# An antibody Fv against a helix-hairpin-helix domain

The binder covers a surface of short helices and loops, where acidic and polar side chains lie beside a small hydrophobic patch. The target is a helix-hairpin-helix domain-containing protein from Thermodesulfobacteriota, possibly just one domain of it. Nothing here has been tested at the bench: the structures and all changes in binding are computed.

Target sequence: MPAAWAAQEAGTQQAATERLNLNTATVEQLMTLKGIGEVTARAIVDYREQNGPFRAVDDLLQVRGIGEKKLEALRPFVTVE

Starting Fv: VH: DVQLVESGGGLVQPGGSRKLSCSASGFISLFSLLHWVRQAPEKGLEWVAYIRKPSGNKYYADTVKGRFTISRDDPKNTLFLQMTSLRSEDTAMYYCVRQDLLYVDNLRFFWGQGTTLTVSS VL: DIVMTQATSSVPVTPGESVSISCRSSKSLLLSDGNNLLYWFLQRPGQSPQLLIYRASNRASGVPDRFSGSGSGTAFTLTISRLEAEDVGVYYCMQSFGSTRTFGAGTKLELK

The predicted pose of the binder on its target:
């Protein structure tokens, strides 16, 4: 495989089950979400560093810049586990 | 495996237009960045544009802002680059690049084989 | 834009030696989550680039363990221990910190 070294295998997760884990996601991963720029992504990371892990997706309401409308848009794309 | 195939290159006159396509096969993460990167003959890599999934946010290099438009067709798993007002300095091999961000510990970058655009009178 | 500098454009090499390639950025690439958004790619002659290292120090899948990345902030190093002939080509660093992307100019490894 020297030309490409090893073929990189695609992720095995099916599209319907893909979600970003709020407790491990990096700023880079969080910024793929609609309405989540660098400032809000940092706020999510800061929240879990300062207050301990998110226990439920609804805990996002405690993060600055995330209201009810944004939470509902994010819900299909995130998880706490 | 993910495979990326670019098409749509060729010879174009200055001031002309061209649309590049990139078809992907295999599974590609919902959480990703889809890029165009170019390389002029005997030169280094130059990032051109990307679009984020799922947000859809688009970003461009200053050298192409206002002339190039990146877009995608998710059902067809296809990435596009619409180019207008082409200049000789746009002559390059154009690579489609997919950056998979699903897994923290297994980040992947897939590159196509490229399609050559030549802008010449 | 963040300027990425690879000060050395070409390094003549011999198989079996250890080689280090430097990359510097005009701005810190360290995010608040502790990650440095710095990537390394290899382009072998006549081929498309391929990922070697992500987030400064993590080897991409299938990349041999003779490749390692180190550094933080504005200064980064790619090290190849026991270089093999197939490791020749052009090595690029890329920042992924800002909204845009910037490659270094590349460092070419070529057999003596």
């Amino acid at each position: 495989m020297p030309a490409a070294w090893a073929a990189q295998e695609a992720g095995t997760q099916q599209a319907a089950t893909e979600r970003l884990n709020l407790n491990t996601a990096t700023v880079e991963q969080l910024m793929t979400l609609k309405g989540i720029g660098e400032v809000t992504a940092r706020a999510i990371v800061d929240y879990r560093e300062q207050n301990g892990p998110f226990r439920a997706v609804d805990d996002l309401l405690q993060v600055r810049g995330i209201g009810e409308k944004k939470l509902e848009a994010l819900r299909p794309f995130v998880t706490v586990e | 495996d993910v495979q990326l195939v670019e098409s749509g290159g060729g010879l174009v006159q200055p001031g002309g237009s061209r649309k590049l396509s990139c078809s992907a096969s295999g599974f590609i993460s919902l959480f990703s960045l889809l890029h165009w990167v170019r390389q002029a003959p005997e030169k280094g890599l130059e990032w051109v544009a990307y679009i984020r999934k799922p947000s859809g946010n688009k970003y461009y290099a200053d050298t192409v802002k206002g002339r190039f438009t990146i877009s995608r067709d998710d059902p067809k798993n296809t990435l596009f680059l619409q180019m207008t007002s082409l200049r000789s300095e746009d002559t390059a091999m154009y690579y489609c690049v997919r950056q998979d961000l699903l897994y923290v510990d297994n980040l992947r970058f897939f590159w196509g084989q490229g399609t050559t655009l030549t802008v010449s009178s | 834009d963040i300027v990425m500098t690879q000060a050395t454009s070409s390094v003549p090499v011999t198989p079996g030696e250890s080689v280090s390639i430097s990359c510097r950025s005009s701005k810190s690439l360290l995010l608040s989550d502790g990650n440095n958004l710095l990537y390394w790619f290899l382009q072998r002659p006549g081929q498309s680039p391929q990922l070697l290292i992500y987030r400064a120090s993590n080897r991409a899948s299938g990349v041999p363990d003779r490749f390692s990345g180190s550094g933080s902030g504005t200064a980064f190093t790619l090290t190849i221990s026991r270089l093999e002939a197939e490791d020749v080509g052009v090595y690029y660093c890329m920042q992924s910190f800002g909204s845009t992307r910037t490659f270094g100019a590349g460092t070419k490894l070529e057999l003596k």

Residues are numbered sequentially along each chain, not by an antibody scheme. Binder residues are marked VH or VL. Each mutant is compared with the parent, the best design up to that point.

At the start, VH Phe31 in CDR-H1 lies against target Glu18, Arg19, Leu20, Leu33 and Phe77, while CDR-H2 follows the target from Met31 to Lys34. Target Glu28 takes hydrogen bonds from VH Gln99, VL Tyr39 and VL Ser96. CDR-L1 covers target Thr26 and Val27.

## The Val27 helix and the Thr32 loop

With VL L37V in CDR-L1, predicted binding is improved. Valine rests against target Glu28 just as leucine does, and VL Ser32 gains a contact with target Arg42. However, VH Gln99 and VH Leu101 lose their contacts with Glu28. The shorter side chain may let the loop settle differently, but the contacts do not clearly explain the gain. This mutant becomes the parent.

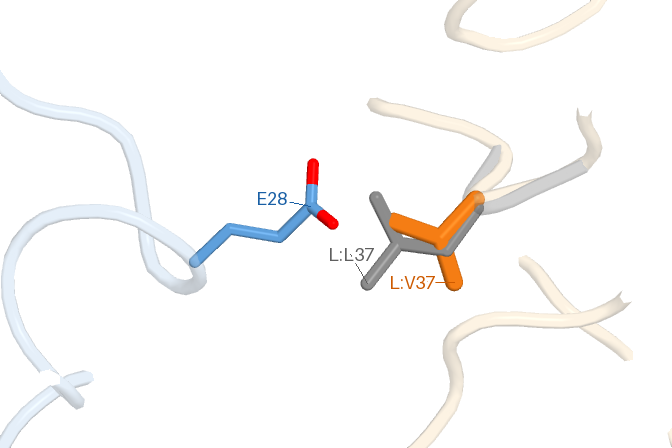
VL L37V beside target Glu28, with the earlier binder overlaid on the new pose, the old side chain in gray, the new one in orange and target residues in blue. Here and below, any dashes link polar atoms that lie close in one sampled model; a bond that most other predictions lack is treated as absent in the text.

VH P54L in CDR-H2 leaves predicted binding essentially unchanged. Proline touches target Thr32 and Phe77, whereas leucine meets the hydrophobic pair Leu33 and Phe77. VH Phe31 picks up Thr32 and the two lost Glu28 contacts return, but the backbone hydrogen bond between VH Ser55 and target Thr32 disappears. The gains and the loss may cancel, and the parent keeps proline.

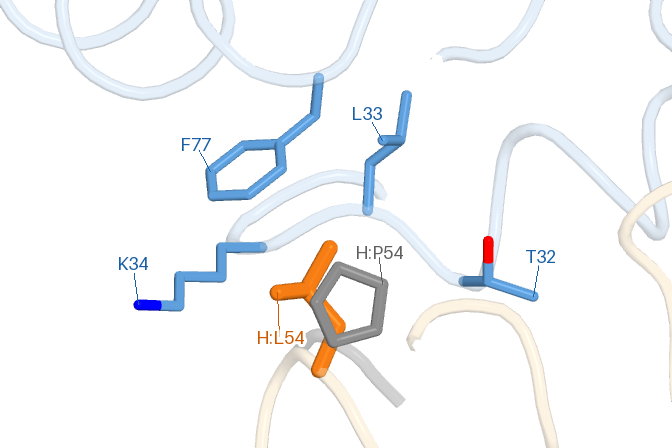
VH P54L with target Thr32, Leu33, Lys34 and Phe77.

Predicted binding is improved by VL L31N in CDR-L1. Asparagine lies on target Val27, as leucine does, but the binder's pose shifts and VH Phe27 comes against target Gln14. A polar amide could suit a position so near the charged Glu28, although it forms no new hydrogen bond to the target and the benefit may come from the shift as a whole. The replacement joins VL L37V in the parent.

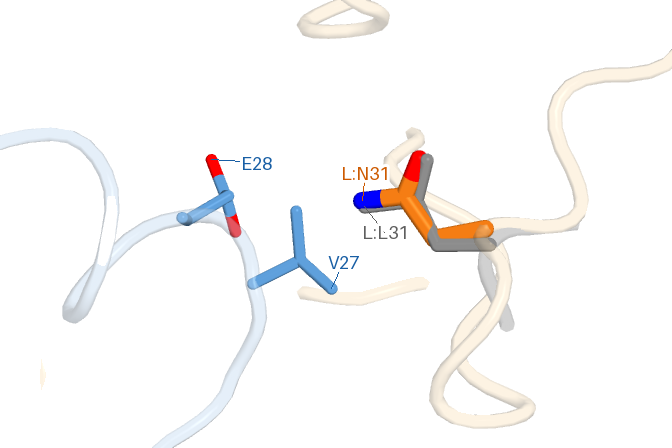
VL L31N with target Val27 and Glu28, the earlier binder overlaid on the new pose.

On this new parent, VH P54L again leaves predicted binding about unchanged. Leucine trades target Thr32 for Leu33 and keeps Phe77. VH Gln99 and VH Leu101 regain target Glu28, while VH Ser55 loses its backbone bond. The same exchange thus appears in two backgrounds, and proline stays.

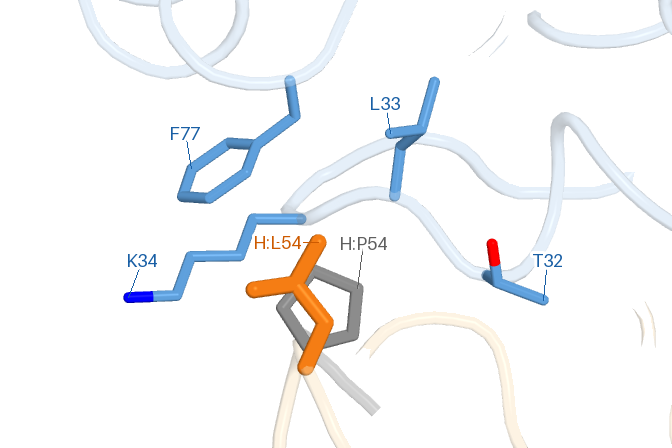
VH P54L on the parent carrying VL Asn31, with target Thr32, Leu33, Lys34 and Phe77.

## The hydrophobic patch and the edges of the site

For the triple mutant VH F31S/L101M/R108Q, predicted binding is greatly reduced. In the parent, VH Phe31 spans the patch around target Leu20, Leu33 and Phe77. In CDR-H3, VH Leu101 makes a backbone hydrogen bond to target Gln29, and VH Arg108 reaches target Glu9 and Ala10. The mutant cannot be placed on the target reliably, so its contacts are unknown. Losing the aromatic ring is a plausible cause, but the three effects cannot be separated. None of the replacements is kept.

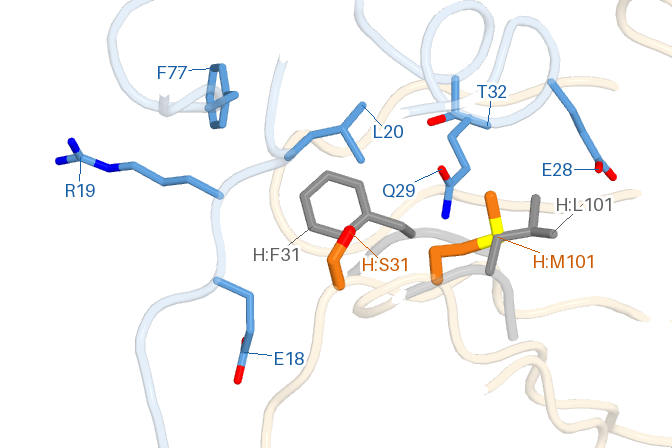
The VH F31S and L101M replacements with target Glu18, Arg19, Leu20, Glu28, Gln29, Thr32 and Phe77.

VL F97L in CDR-L3 gives nearly unchanged predicted binding. Phenylalanine only grazes target Glu38, and leucine has no lasting contact with the target. VH Phe27 also leaves target Gln14. The ring seems to contribute little at this edge, and the parent stands.

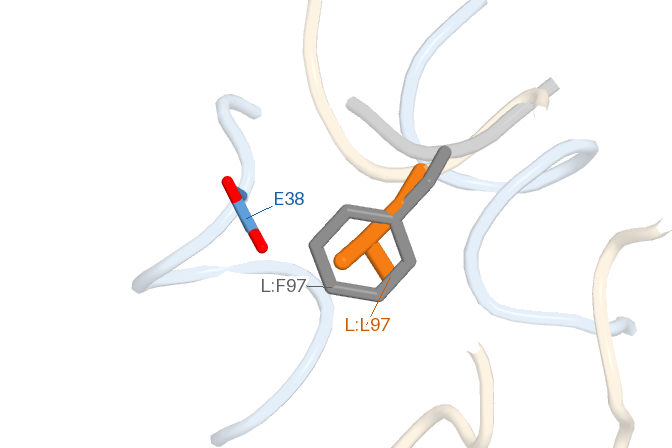
VL F97L near target Glu38.

Predicted binding is also about unchanged with VH Y103R in CDR-H3. Tyrosine lies against target Gln13 and hydrogen-bonds to its backbone. Arginine gives up both interactions and merely brushes target Gln29, which suggests that this hold on the N-terminal segment is worth little. Arginine is not adopted.

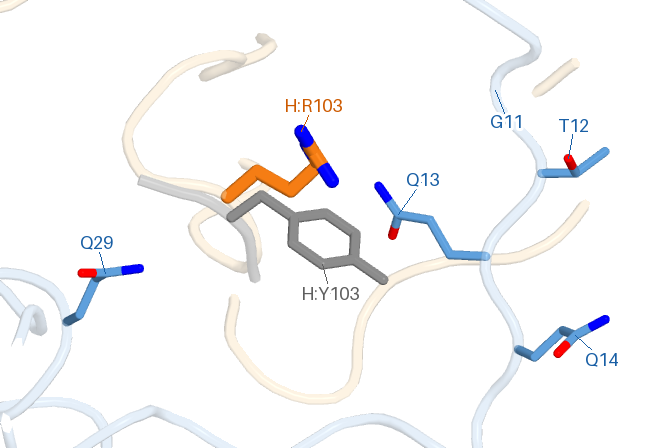
VH Y103R with target Gly11 through Gln14 and Gln29.

The more conservative VH Y103F likewise leaves predicted binding practically unchanged. The ring stays on target Gln13, but without the hydroxyl the hydrogen bond is gone. VH Phe27 gains a contact with Gln13, and VH Ser29 bonds to target Glu18. Neither the ring nor the hydroxyl appears essential at this position, and the parent retains tyrosine.

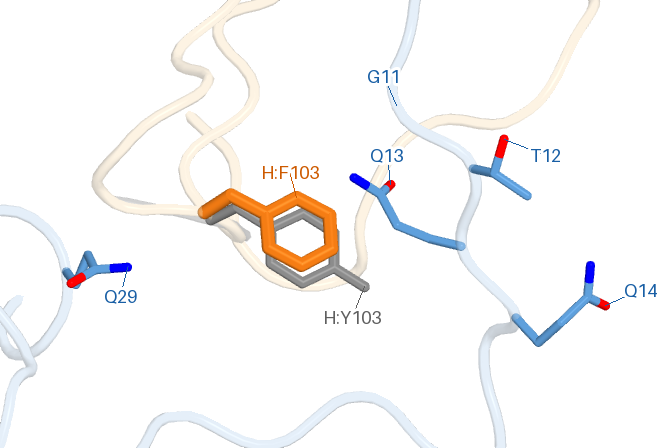
VH Y103F with target Gly11 through Gln14 and Gln29.

## CDR-H1 and CDR-H2 around Thr32 and Leu33

Combining VH L34S/R52N/P54L, predicted binding is improved. VH position 34 has no persistent target contact as either leucine or serine. VH Arg52 lies against target Met31 and bonds to its backbone, whereas the shorter asparagine bonds to the backbone of both Met31 and Thr32 and rests on Thr32. VH Leu54 again covers target Leu33 and Phe77, and VH Ser55 again loses its bond to Thr32. Elsewhere, VH Ser29 bonds to target Glu18, VH Phe31 adds Thr32, and VH Gln99 regains Glu28 as VL Val37 leaves it.

One reading is that asparagine replaces the backbone bond that leucine costs, letting the hydrophobic contact pay off. That remains an inference: P54L alone is neutral on earlier parents, and the other two replacements are not tested singly. All three pass into the parent.

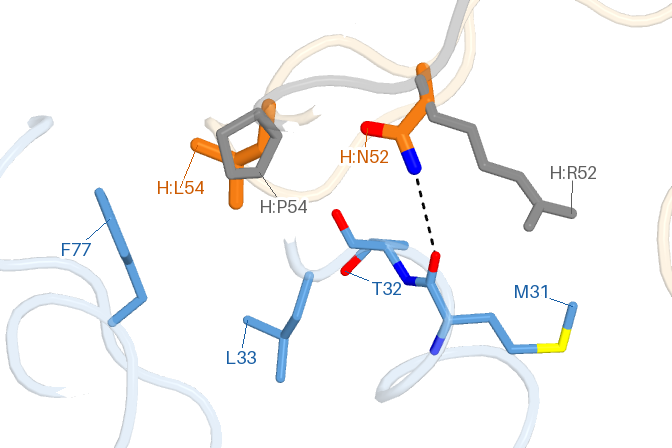
The VH R52N and P54L replacements with target Met31, Thr32, Leu33 and Phe77.

VH F31K sharply reduces predicted binding. Phenylalanine touches target Glu18, Arg19, Leu20, Thr32, Leu33 and Phe77. Lysine keeps Leu20 and Thr32 and bonds to the Glu18 backbone, but it leaves Arg19, Leu33 and Phe77. The neighboring VH Leu30 also loses Phe77. Other contacts rearrange, including new ones between CDR-H1 and target Gln14, without making up the difference.

A flexible, charged chain is probably a poor cover for this hydrophobic patch. This single replacement isolates the importance of VH Phe31 and fits the result for the serine-containing triple mutant. Phenylalanine stays.

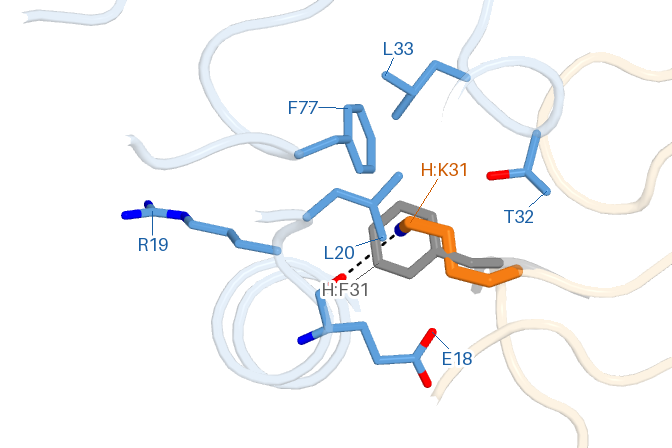
VH F31K with target Glu18, Arg19, Leu20, Thr32, Leu33 and Phe77.

## Both chains around Val27, Glu28 and Gln29

After VL S96T in CDR-L3, predicted binding is effectively unchanged. Both hydroxyl side chains hydrogen-bond to target Glu28, which likely explains the tolerance. VL Val37 returns to Glu28, while VH Gln99 loses its bond there and VH Val104 leaves target Gln29. The parent keeps serine.

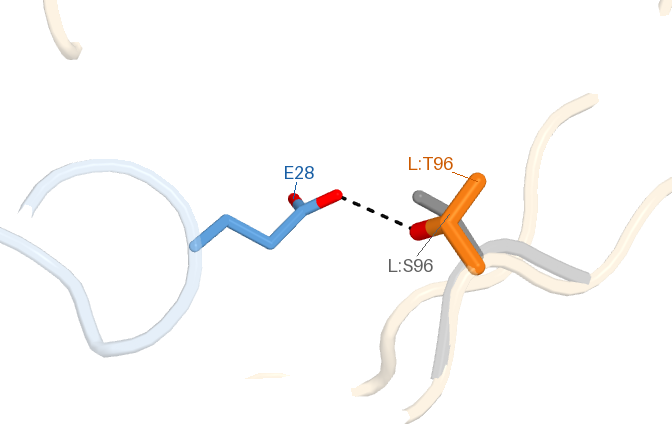
VL S96T beside target Glu28.

The charge reversal VL D33K in CDR-L1 leaves predicted binding about unchanged. Aspartate sits against target Thr26, Val27 and Val45 and bonds to the Val27 backbone, while lysine holds no consistent contact. VL Asn31 gains a backbone bond to target Arg42, but VL Ser32 loses Arg42 and VH Ser29 loses Glu18. The contacts do not explain why so much can go at so little cost. Lysine is not carried forward.

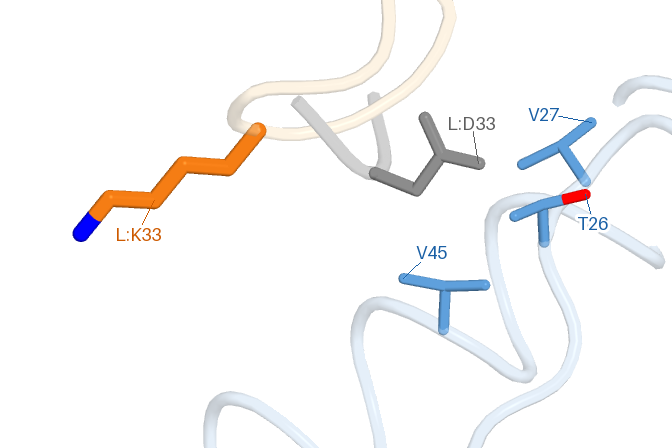
VL D33K with target Thr26, Val27 and Val45.

Predicted binding remains largely unchanged with VL N31E. Glutamate keeps the contact with target Val27 and adds a salt bridge to target Arg42, which VL Ser32 no longer touches. A surface salt bridge often barely repays the cost of shedding water, and that may be the case here. Asparagine remains in the parent.

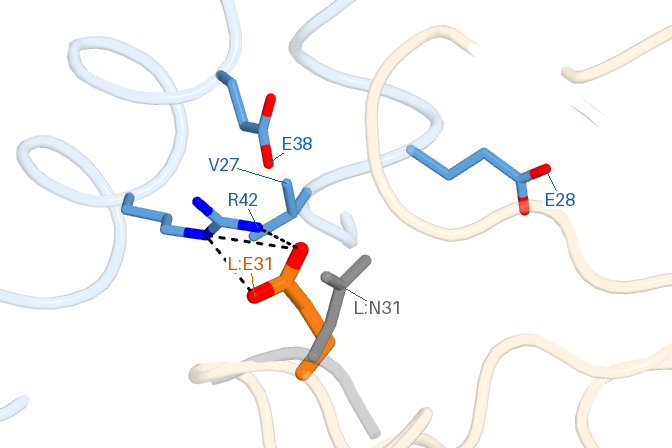
VL N31E with target Val27, Glu28, Glu38 and Arg42.

For VL N35T, also in CDR-L1, predicted binding is more or less unchanged. Asparagine and threonine both just skim target Thr26, and no other contact changes. Either small polar residue seems acceptable here, and the parent is retained.

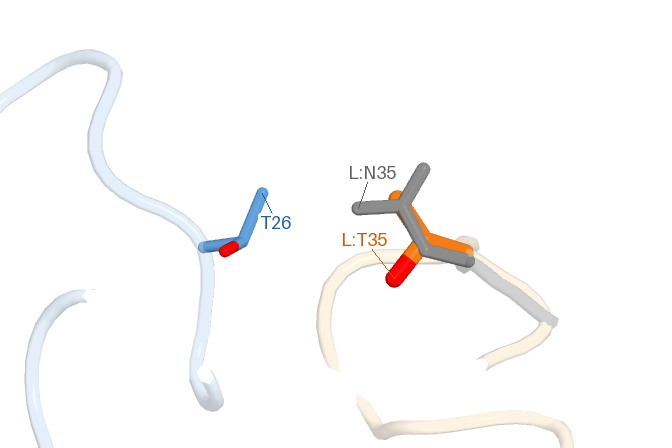
VL N35T near target Thr26.

VH L101I in CDR-H3 reduces predicted binding. Like leucine, isoleucine lies against target Glu28 and Thr32 and makes the backbone bond to Gln29, and it even adds packing against Gln29. However, VH Phe31 loses target Leu33 and VH Val104 loses Gln29. Branching closer to the backbone may disturb the fit of these neighbors, so leucine is kept.

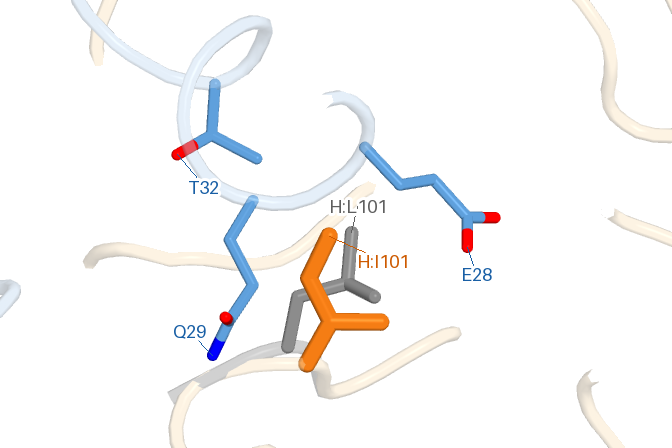
VH L101I with target Glu28, Gln29 and Thr32.

## The assembled interface

The best design carries VL L31N/L37V and VH L34S/R52N/P54L. Its predicted binding is greatly improved over the start, and its interface is modelled with confidence.

Final Fv: VH: DVQLVESGGGLVQPGGSRKLSCSASGFISLFSLSHWVRQAPEKGLEWVAYINKLSGNKYYADTVKGRFTISRDDPKNTLFLQMTSLRSEDTAMYYCVRQDLLYVDNLRFFWGQGTTLTVSS VL: DIVMTQATSSVPVTPGESVSISCRSSKSLLNSDGNNVLYWFLQRPGQSPQLLIYRASNRASGVPDRFSGSGSGTAFTLTISRLEAEDVGVYYCMQSFGSTRTFGAGTKLELK

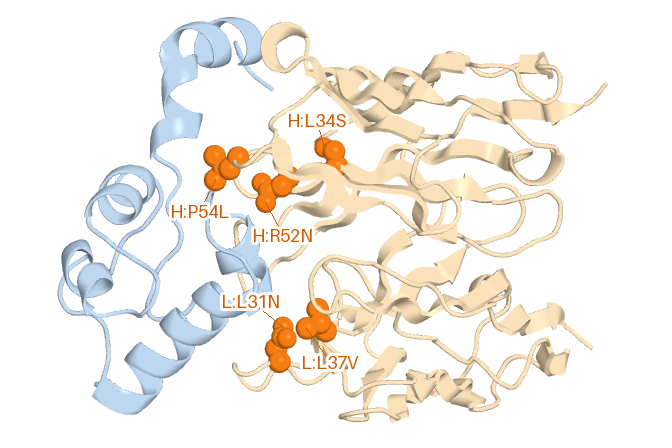
The whole final complex, with the target in pale blue, the binder in pale orange and side chains that differ from the start as orange spheres.

The predictions favor a large hydrophobic ring at VH 31, over target Leu20, Leu33 and Phe77, and leucine at VH 101, beside target Glu28 and Thr32. They argue against lysine at the first position and isoleucine at the second. Along the target's Met31 to Leu33 stretch, they favor a short backbone-bonding amide at VH 52 with leucine at VH 54, though the support is only for that pair together with VH Ser34.

In CDR-L1, the favored residues are valine at VL 37 and a polar side chain, asparagine or glutamate, at VL 31. Target Glu28 is met by hydrogen-bond donors, including VL Tyr39 and either serine or threonine at VL 96. VL positions 33, 35 and 97 and VH 103 tolerate the replacements tried, and an added salt bridge to target Arg42 brings no predicted gain. Such peripheral polar contacts appear to be worth much less than keeping the hydrophobic patch covered.